A nanobody against a Planctomycetota UPF0102 protein

The starting design was a 122-residue nanobody (VHH), modelled against a helix and a strand of the UPF0102 protein ENS81_13935 from a Planctomycetota bacterium. Structures and outcomes alike were computed, so every statement about binding rests on a predicted interface, not a measurement. Residues are numbered sequentially along each chain, without an antibody numbering scheme.

Target sequence: MKLSAKARAAEDAAADFLRRRGYKIAQRNFATRLGEIDIVALDDAMVVFVEVKSRSADDFGAPEVAVDKAKRARLRRVAQLFLERHNLTDMPCRFDVIALTRAPSGEGWDIELFQDAF

Starting nanobody: QVQLQESGGGLVQAGGSLRLSCAVSGSISNIVALGWYRQAPGKQREFVASITSGGKTDYRDSVKGRFTISRDNAKNTVYLQMNSLKPEDTAVYYCNALKESALNPRKYREYWGQGTQVTVSS

Structure prediction before any mutation:
Amino acid sequence: MKLSAKARAAEDAAADFLRRRGYKIAQRNFATRLGEIDIVALDDAMVVFVEVKSRSADDFGAPEVAVDKAKRARLRRVAQLFLERHNLTDMPCRFDVIALTRAPSGEGWDIELFQDAF
Amino acid sequence: QVQLQESGGGLVQAGGSLRLSCAVSGSISNIVALGWYRQAPGKQREFVASITSGGKTDYRDSVKGRFTISRDNAKNTVYLQMNSLKPEDTAVYYCNALKESALNPRKYREYWGQGTQVTVSS
């Protein structure tokens, strides 16, 4: 799948953010016929499935973490496939959301992390 | 605001070593990670190494085993020891800080230094 330049920059920034928080990046853009997970990361023994959202400055104060019930079910099935493929089904896991907004200076990002968002 | 000032760059022959320093000043409370990135001409800036406030480190695969990130909390300085340098390591190296907001611990901001040039000749 091809991402726009803005979406690719935000996903790169999210991966960098996770590394700086001490996570290990296991995989990016894990795609199946059921759907795609943007980033899969490891926080010690926890498998973290990450949704990346790029926000404009106009999104200040908007709800950032809403994932409808159908999408949550789909992402959980995709996550299960990842766990089975890598023999990680016994490990705890969670779903996080990272929202990114370009910093006002134009350098870097303002980043919001919603752990265990669904 | 956080200010980051890199130093220690220069010209070195392949196989040589350099130690980069990054002095961190300003509003340095709640810095949760420090790191090094690099950018060669015509390429995107890329991750090199990071260290969390708890001391956990991470490295780009191509530098693992050759580069070591460390910090001196008393001096508010982060270092990158670069050994076994290769021409492919030639780039401007940038120090980066990730600061957590005191008012909203879910929010973070990045800060960047101005960079220091490392040139590795064959």
């Amino acid at each position: 799948m091809k991402l726009s330049a803005k979406a690719r920059a935000a996903e790169d920034a999210a991966a960098d953010f996770l590394r700086r928080r001490g996570y290990k990046i296991a995989q990016r853009n894990f795609a199946t016929r059921l759907g795609e997970i943007d980033i899969v990361a490891l926080d010690d023994a926890m498998v973290v499935f990450v949704e990346v959202k790029s926000r404009s400055a106009d999104d200040f104060g908007a709800p950032e973490v809403a994932v409808d019930k159908a999408k949550r079910a789909r992402l959980r099935r995709v996550a299960q496939l990842f766990l089975e493929r890598h023999n990680l089904t016994d490990m705890p896991c969670r779903f996080d959301v990272i929202a990114l907004t370009r910093a006002p200076s134009g350098e870097g990002w303002d980043i919001e992390l919603f752990q265990d968002a669904f | 605001q956080v200010q980051l000032q890199e130093s220690g760059g220069g010209l070195v022959q392949a196989g040589g070593s350099l130690r980069l320093s990054c002095a961190v000043s300003g509003s340095i409370s709640n810095i949760v990670a420090l790191g090094w990135y690099r950018q060669a001409p015509g390429k995107q800036r890329e991750f090199v190494a990071s260290i969390t406030s708890g001391g956990k480190t991470d490295y780009r695969d191509s530098v693992k085993g050759r580069f070591t990130i460390s910090r001196d909390n008393a001096k508010n300085t982060v270092y990158l020891q670069m050994n076994s340098l290769k021409p492919e390591d030639t780039a401007v190296y940038y120090c980066n800080a990730l600061k957590e907001s005191a008012l909203n611990p879910r929010k973070y901001r990045e800060y960047w230094g101005q960079g220091t040039q490392v040139t590795v000749s064959s």

The binder's CDR3 ran alongside the target strand, with Arg106, Tyr108 and Glu110 making backbone hydrogen bonds to target Leu113, Ile111 and Trp109, respectively. Binder Arg106 and Arg109 formed salt bridges with target Glu112 and Asp110. On the helix, target Phe17 lay against binder Leu98 and Tyr108, while target Arg20 was surrounded by binder Ala33, Tyr37, Ser50, Asn96, Leu98 and Glu110. Each round mutated the best design so far, called the current lead, and was judged against it.

Carrying E100R, the first round's complex was predicted to be more stable than the starting one. The CDR3 glutamate had made no lasting contact with the target, and the arginine merely placed a positive charge near target Arg21, which would ordinarily be unfavorable. The contacts therefore did not explain the gain. This variant became the current lead.

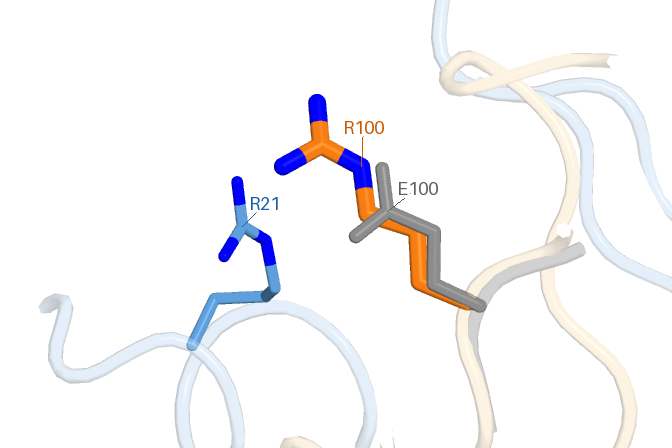
E100R near target Arg21, with the old side chain in gray, the new one in orange and target residues in blue. In every panel, a dashed line is a polar contact in that particular model; the text follows the consensus of the predictions, so the two can differ.

In round two, L98R was predicted to diminish affinity sharply. The CDR3 leucine had rested against target Phe17 and Arg20, and the variant could not be placed reliably on the target. Exchanging a hydrophobic contact for a positive charge beside Arg20 was a plausible cause, and leucine stayed.

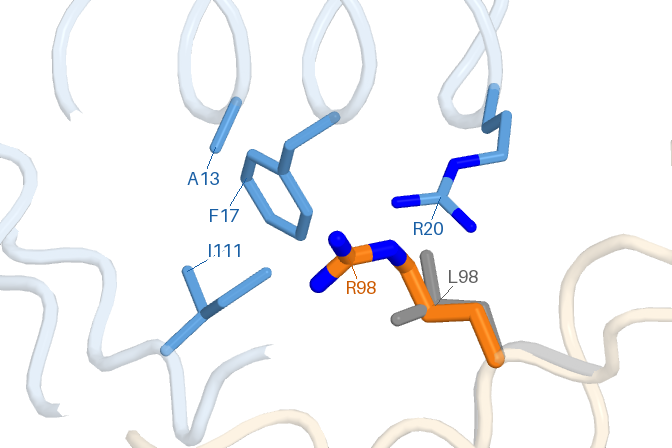
L98R overlaid on the earlier pose, with target Phe17, Arg20 and Ile111.

Relative to the current lead, E110R strongly disfavored complex formation in the model and yielded no dependable pose. Binder Glu110 had formed a salt bridge with target Arg20 and hydrogen-bonded to the backbone of target Trp109. Reversing its charge probably turned attraction to Arg20 into repulsion, and the mutation was discarded.

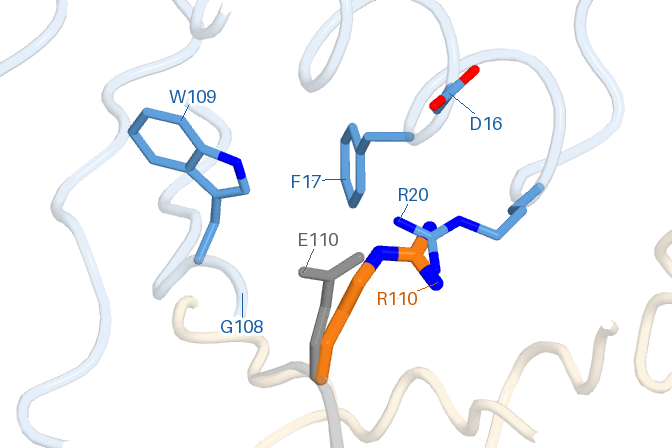
E110R overlaid on the earlier pose, with target Asp16, Arg20 and Trp109.

With R106Y, the modelled complex appeared less stable than the current lead's. Tyrosine preserved the backbone hydrogen bond to target Leu113 and the contact with target Phe114, but gave up the salt bridge to target Glu112 and the packing against Leu113. Although binder Tyr108 gained contact with target Ile111, this apparently did not repay those losses, and arginine was retained.

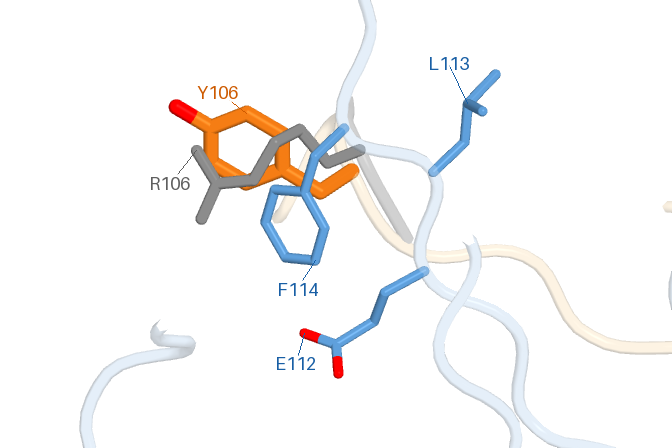
R106Y beside target Glu112, Leu113 and Phe114.

R100Q was predicted to leave affinity about intact. Glutamine removed the positive charge near target Arg21 and made no persistent contact of its own. The first round's gain may thus have owed more to losing glutamate than to acquiring arginine. The current lead kept Arg100.

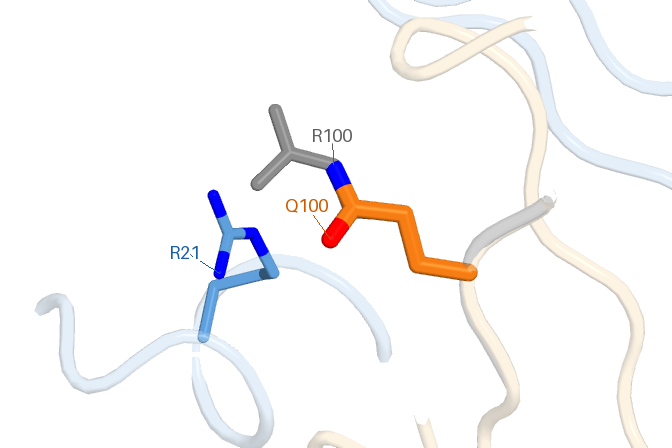
R100Q near target Arg21.

Round six combined L98G/R106N/Y108D, which was computed to disfavor the complex heavily. Binder Gly98 lost target Phe17 and only grazed Arg20, while Asn106 kept just its backbone bond to target Leu113. Binder Asp108 still touched Phe17, held its backbone bond to target Ile111 and gained a salt bridge with target Arg21. The pose shifted, however, and hydrogen bonds were lost from binder Asn96 to Arg20 and from binder Glu110 to the target Trp109 backbone. No single mutation could be blamed, and none was kept.

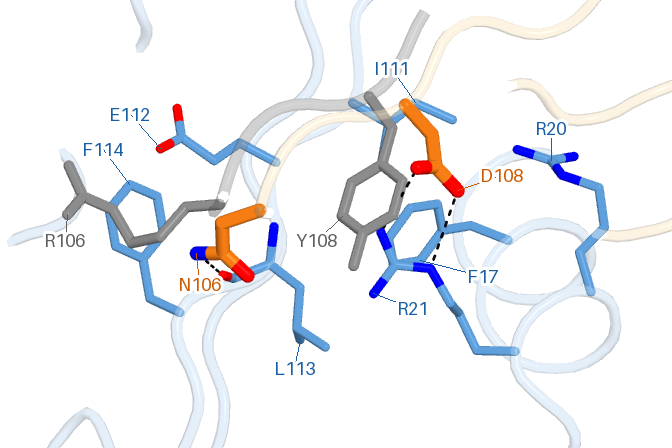
Y108D and R106N with target Phe17, Arg21, Glu112 and Leu113.

Carrying R106F, the complex was again predicted to be less stable, and the current lead stood. Like tyrosine, phenylalanine kept the backbone bond to target Leu113 and touched Phe114, while binder Tyr108 picked up target Ile111. The agreement between the two rings suggested that the cost lay in losing arginine's salt bridge to target Glu112 and its packing against Leu113.

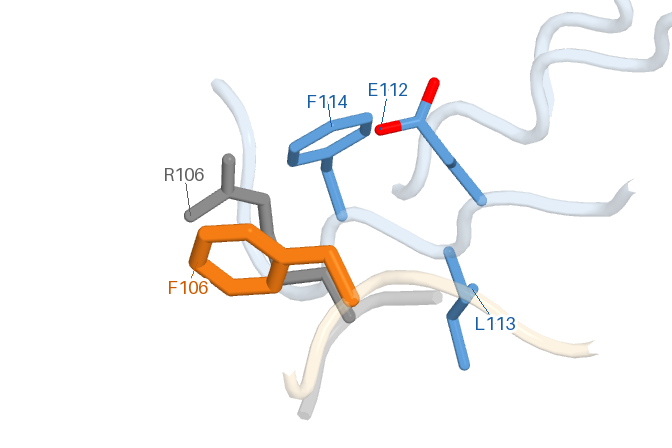
R106F beside target Glu112, Leu113 and Phe114.

Y108R lowered the expected affinity greatly, leaving no credible pose, and was dropped. Binder Tyr108 had packed against target Phe17 and Arg21, hydrogen-bonded to Arg21 and paired its backbone with target Ile111. Arginine presumably replaced the ring poorly while bringing a like charge toward Arg21.

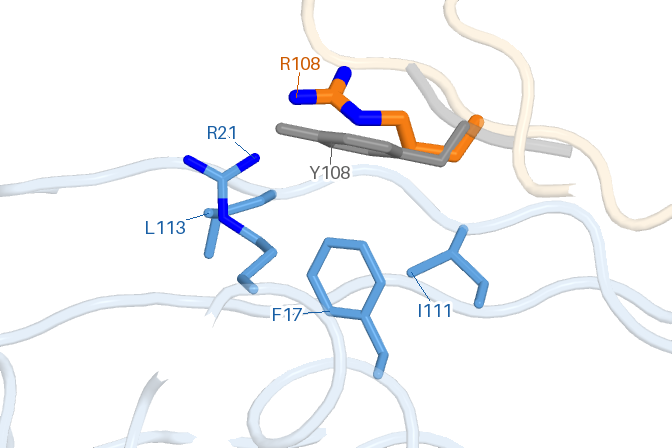
Y108R with target Phe17, Arg21 and Ile111.

Against the current lead, Y108K/R109K/E110Y was predicted to disfavor complex formation severely. No reliable pose emerged. The set removed the ring beside target Phe17 and the carboxylate paired with target Arg20, and altered the partner of target Asp110. Lysine at binder position 109 conserved the charge, but its effect could not be separated from the others. All three were rejected.

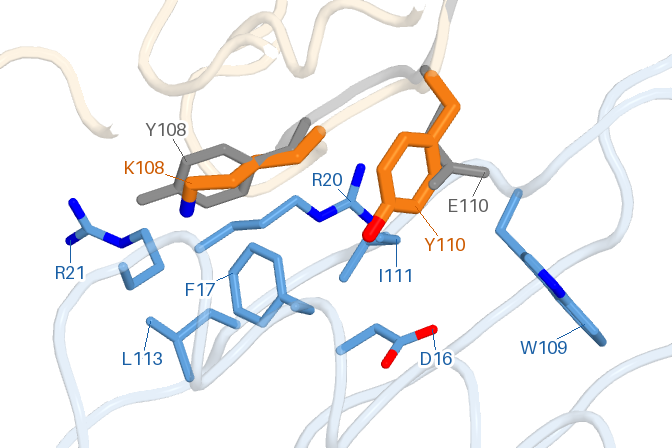
Y108K and E110Y overlaid on the earlier pose, with target Phe17, Arg20, Arg21 and Trp109.

With S50T/D58N/R106Q in round ten, the complex appeared about as stable in the model as the current lead's. In CDR2, Thr50 packed against target Arg20, which serine had only brushed. Binder Asn58 went beyond aspartate's faint contact with target Arg19, hydrogen-bonding to the backbone of Arg19 and Tyr23 and engaging Lys24. Binder Thr52 also met target Arg21, and binder Lys56 formed a salt bridge with target Asp44. These gains may have offset the reduction of position 106 to its backbone bond alone. The set was not adopted.

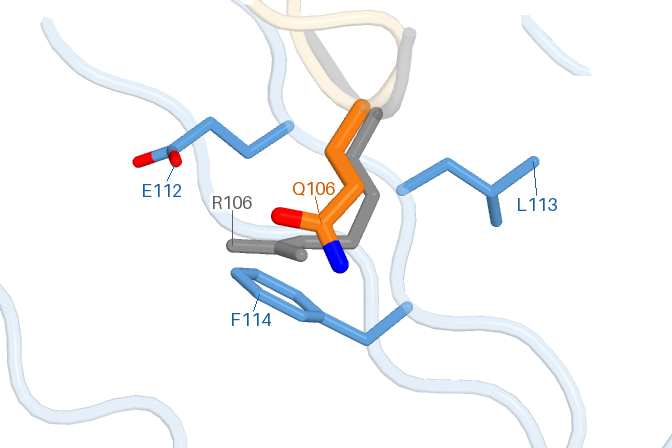
R106Q beside target Glu112, Leu113 and Phe114.

T52Y was predicted to enhance affinity. The small CDR2 threonine had scarcely reached target Arg20 and Gly22, whereas tyrosine lay against Arg20 and hydrogen-bonded to the backbone of target Arg19. A ring offers a broad face to an arginine side chain, and the added reach probably closed a gap. This variant became the current lead.

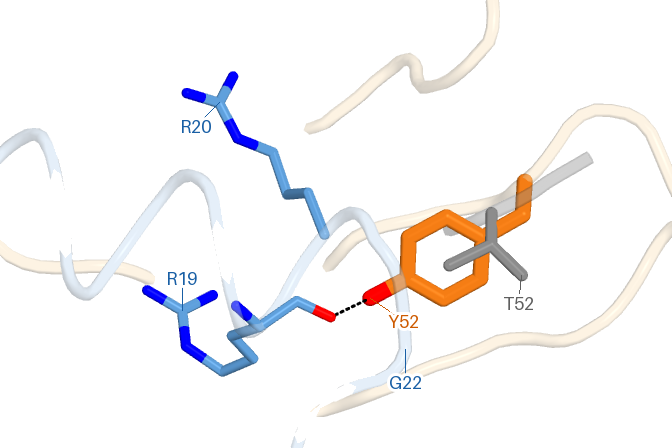
T52Y with target Arg19, Arg20 and Gly22.

Relative to that lead, Y108L strongly disfavored the modelled complex and was set aside. The binder shifted, so that Leu108 made its backbone bond with target Leu113 instead of Ile111 and packed against Leu113 and Gln115. Binder Tyr37 moved from target Asp16 to Arg20, binder Glu110 met target Phe17, and binder Ala33 and Phe47 lost their helix contacts. Hydrophobicity alone seemed insufficient to hold CDR3 in register.

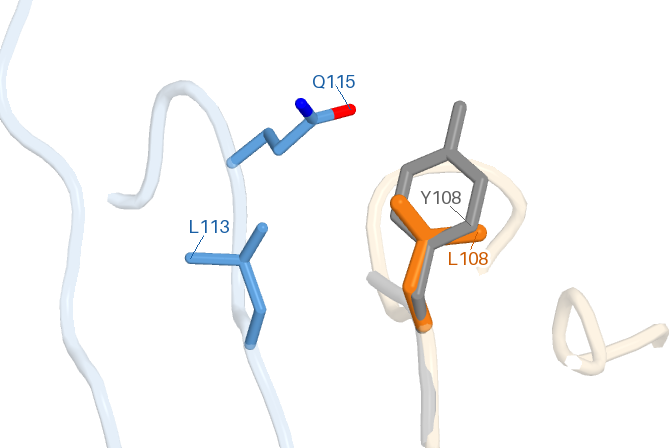
Y108L with target Leu113 and Gln115, the old binder overlaid on the new pose.

Carrying K107P, the complex was computed to be far less stable, with no trustworthy pose. Binder Lys107 had only leaned against target Glu112, but both its neighbors bonded to the target backbone. Proline restricts backbone geometry and lacks an amide hydrogen, so it probably disturbed this strand pairing. Lysine stayed.

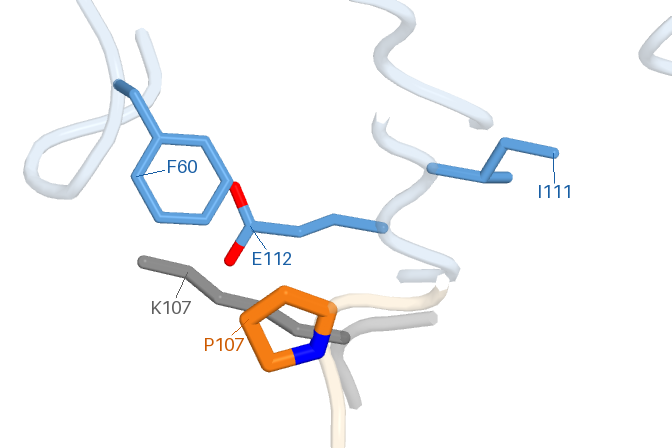
K107P with target Phe60, Ile111 and Glu112.

D58L was predicted to diminish affinity markedly and was not kept. Binder Asp58 had only skimmed target Arg19. Leucine made no lasting contact, and framework Phe47 lost its packing against Arg19. These small changes did not account for so large a penalty, although a negative charge near the arginine-rich helix may have mattered.

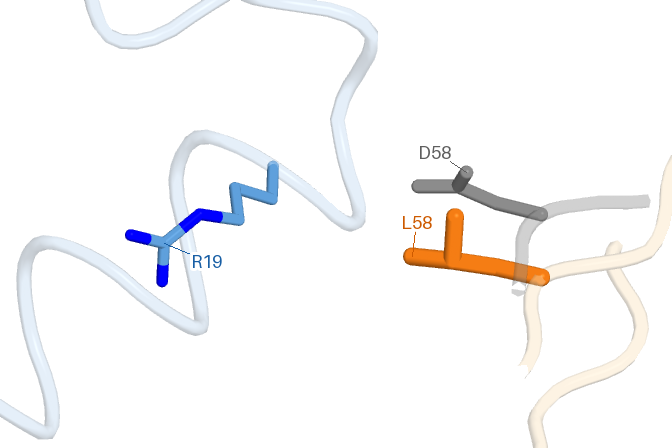
D58L near target Arg19.

Compared with the current lead, Y108Q was expected to disfavor complex formation strongly, and it gave no convincing pose. Glutamine could in principle hydrogen-bond to target Arg21, but it had no ring to lay against Arg21 and Phe17. Its rejection, following those of arginine and leucine, pointed to a need for aromatic shape.

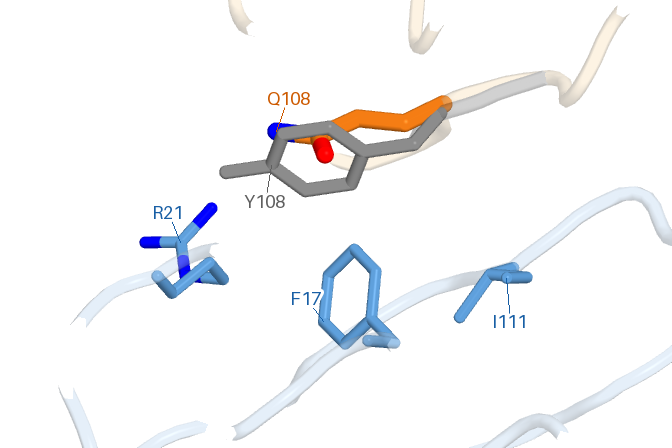
Y108Q with target Phe17, Arg21 and Ile111.

With R100K/R106W/R109L, the predicted complex was much less stable and could not be positioned with confidence. Binder position 100 stayed positive, but the other mutations removed the arginines paired with target Glu112 and Asp110. Losing both salt bridges along the strand was a likely cause, though individual effects were unresolved. The current lead was unchanged.

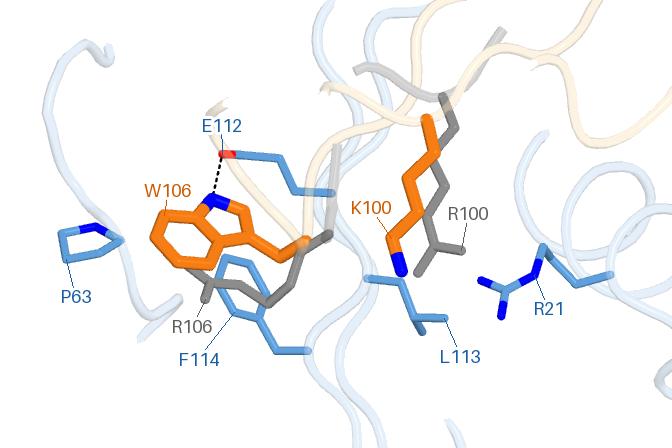
R106W and R100K with target Arg21, Glu112, Leu113 and Phe114.

N96H/L103N/Y108F was predicted to enhance affinity. Binder Phe108 kept the packing against target Phe17 and Arg21 and the backbone bond to Ile111, giving up the hydrogen bond to Arg21. Binder His96 lost asparagine's bond to target Arg20, and position 103 made no steady contact before or after. Contacts with Arg20 were rearranged: it left binder Ala33 and Leu98, hydrogen-bonded to Tyr37 and Tyr52, and formed a salt bridge with Asp58, while binder Phe47 moved onto it from target Arg19. This arrangement may have produced the gain, but no one mutation could be credited. All three entered the current lead.

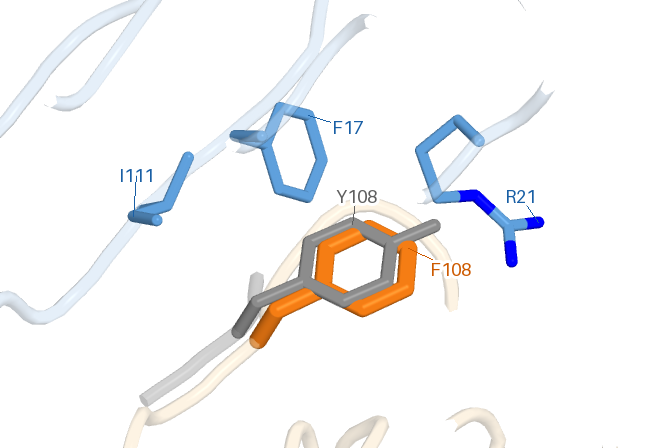
Y108F with target Phe17, Arg21 and Ile111.

Relative to this lead, D58N heavily disfavored the computed complex and was rejected. Binder Asn58 traded the salt bridge with target Arg20 for hydrogen bonds to target Lys24 and the Arg19 backbone. Binder Tyr52 gained contact with target Arg21 and Gly22, and binder His96 with Arg20. However, Arg20 lost its bond to Tyr52 and its packing with binder Phe47, and binder Tyr37 lost its bond to target Asp16. The same mutation had been tolerated within round ten's set, before the salt bridge existed, suggesting that the charge now helped organize this site.

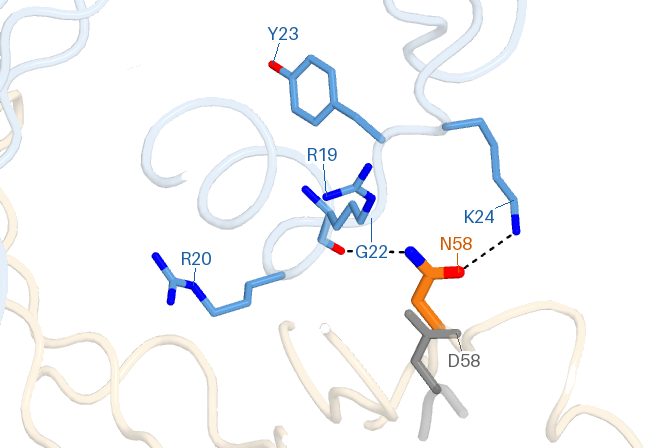
D58N with target Arg19, Arg20 and Lys24.

The best design overall carried T52Y/N96H/E100R/L103N/Y108F. It was predicted to bind far better than the start, with a confidently modelled interface.

Final nanobody: QVQLQESGGGLVQAGGSLRLSCAVSGSISNIVALGWYRQAPGKQREFVASIYSGGKTDYRDSVKGRFTISRDNAKNTVYLQMNSLKPEDTAVYYCHALKRSANNPRKFREYWGQGTQVTVSS

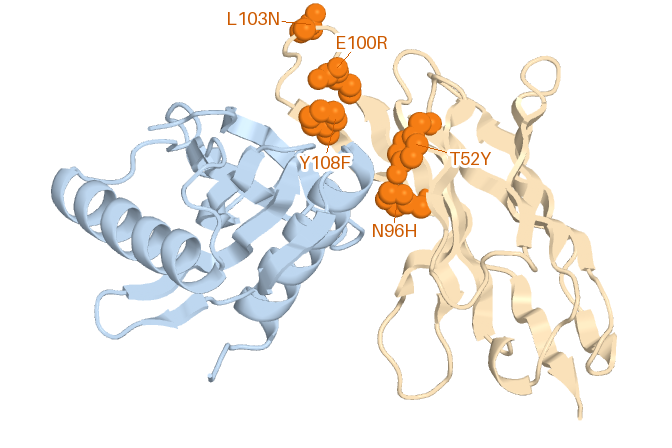
The whole final complex, with the target in pale blue, the binder in pale orange and side chains that differ from the start as orange spheres.

On the target helix, the predictions favored enclosing Arg20 with the binder's aromatic Tyr37, Phe47 and Tyr52 and an acidic partner at position 58. They favored covering target Phe17 with binder Leu98 and an aromatic ring at position 108, which also lay against target Arg21 and did not need a hydroxyl in the final design. Along the target strand, they favored backbone pairing through binder positions 106, 108 and 110, with Arg106 facing target Glu112 and, less directly tested, Arg109 facing target Asp110. Binder Glu110 was best left in place, although it ended near target Asp16 without its original salt bridge.

The predictions argued against arginine at binder position 98 or 110, a nonaromatic side chain at 108, a ring at 106, proline at 107, and removing the charge at 58 once it was paired with target Arg20.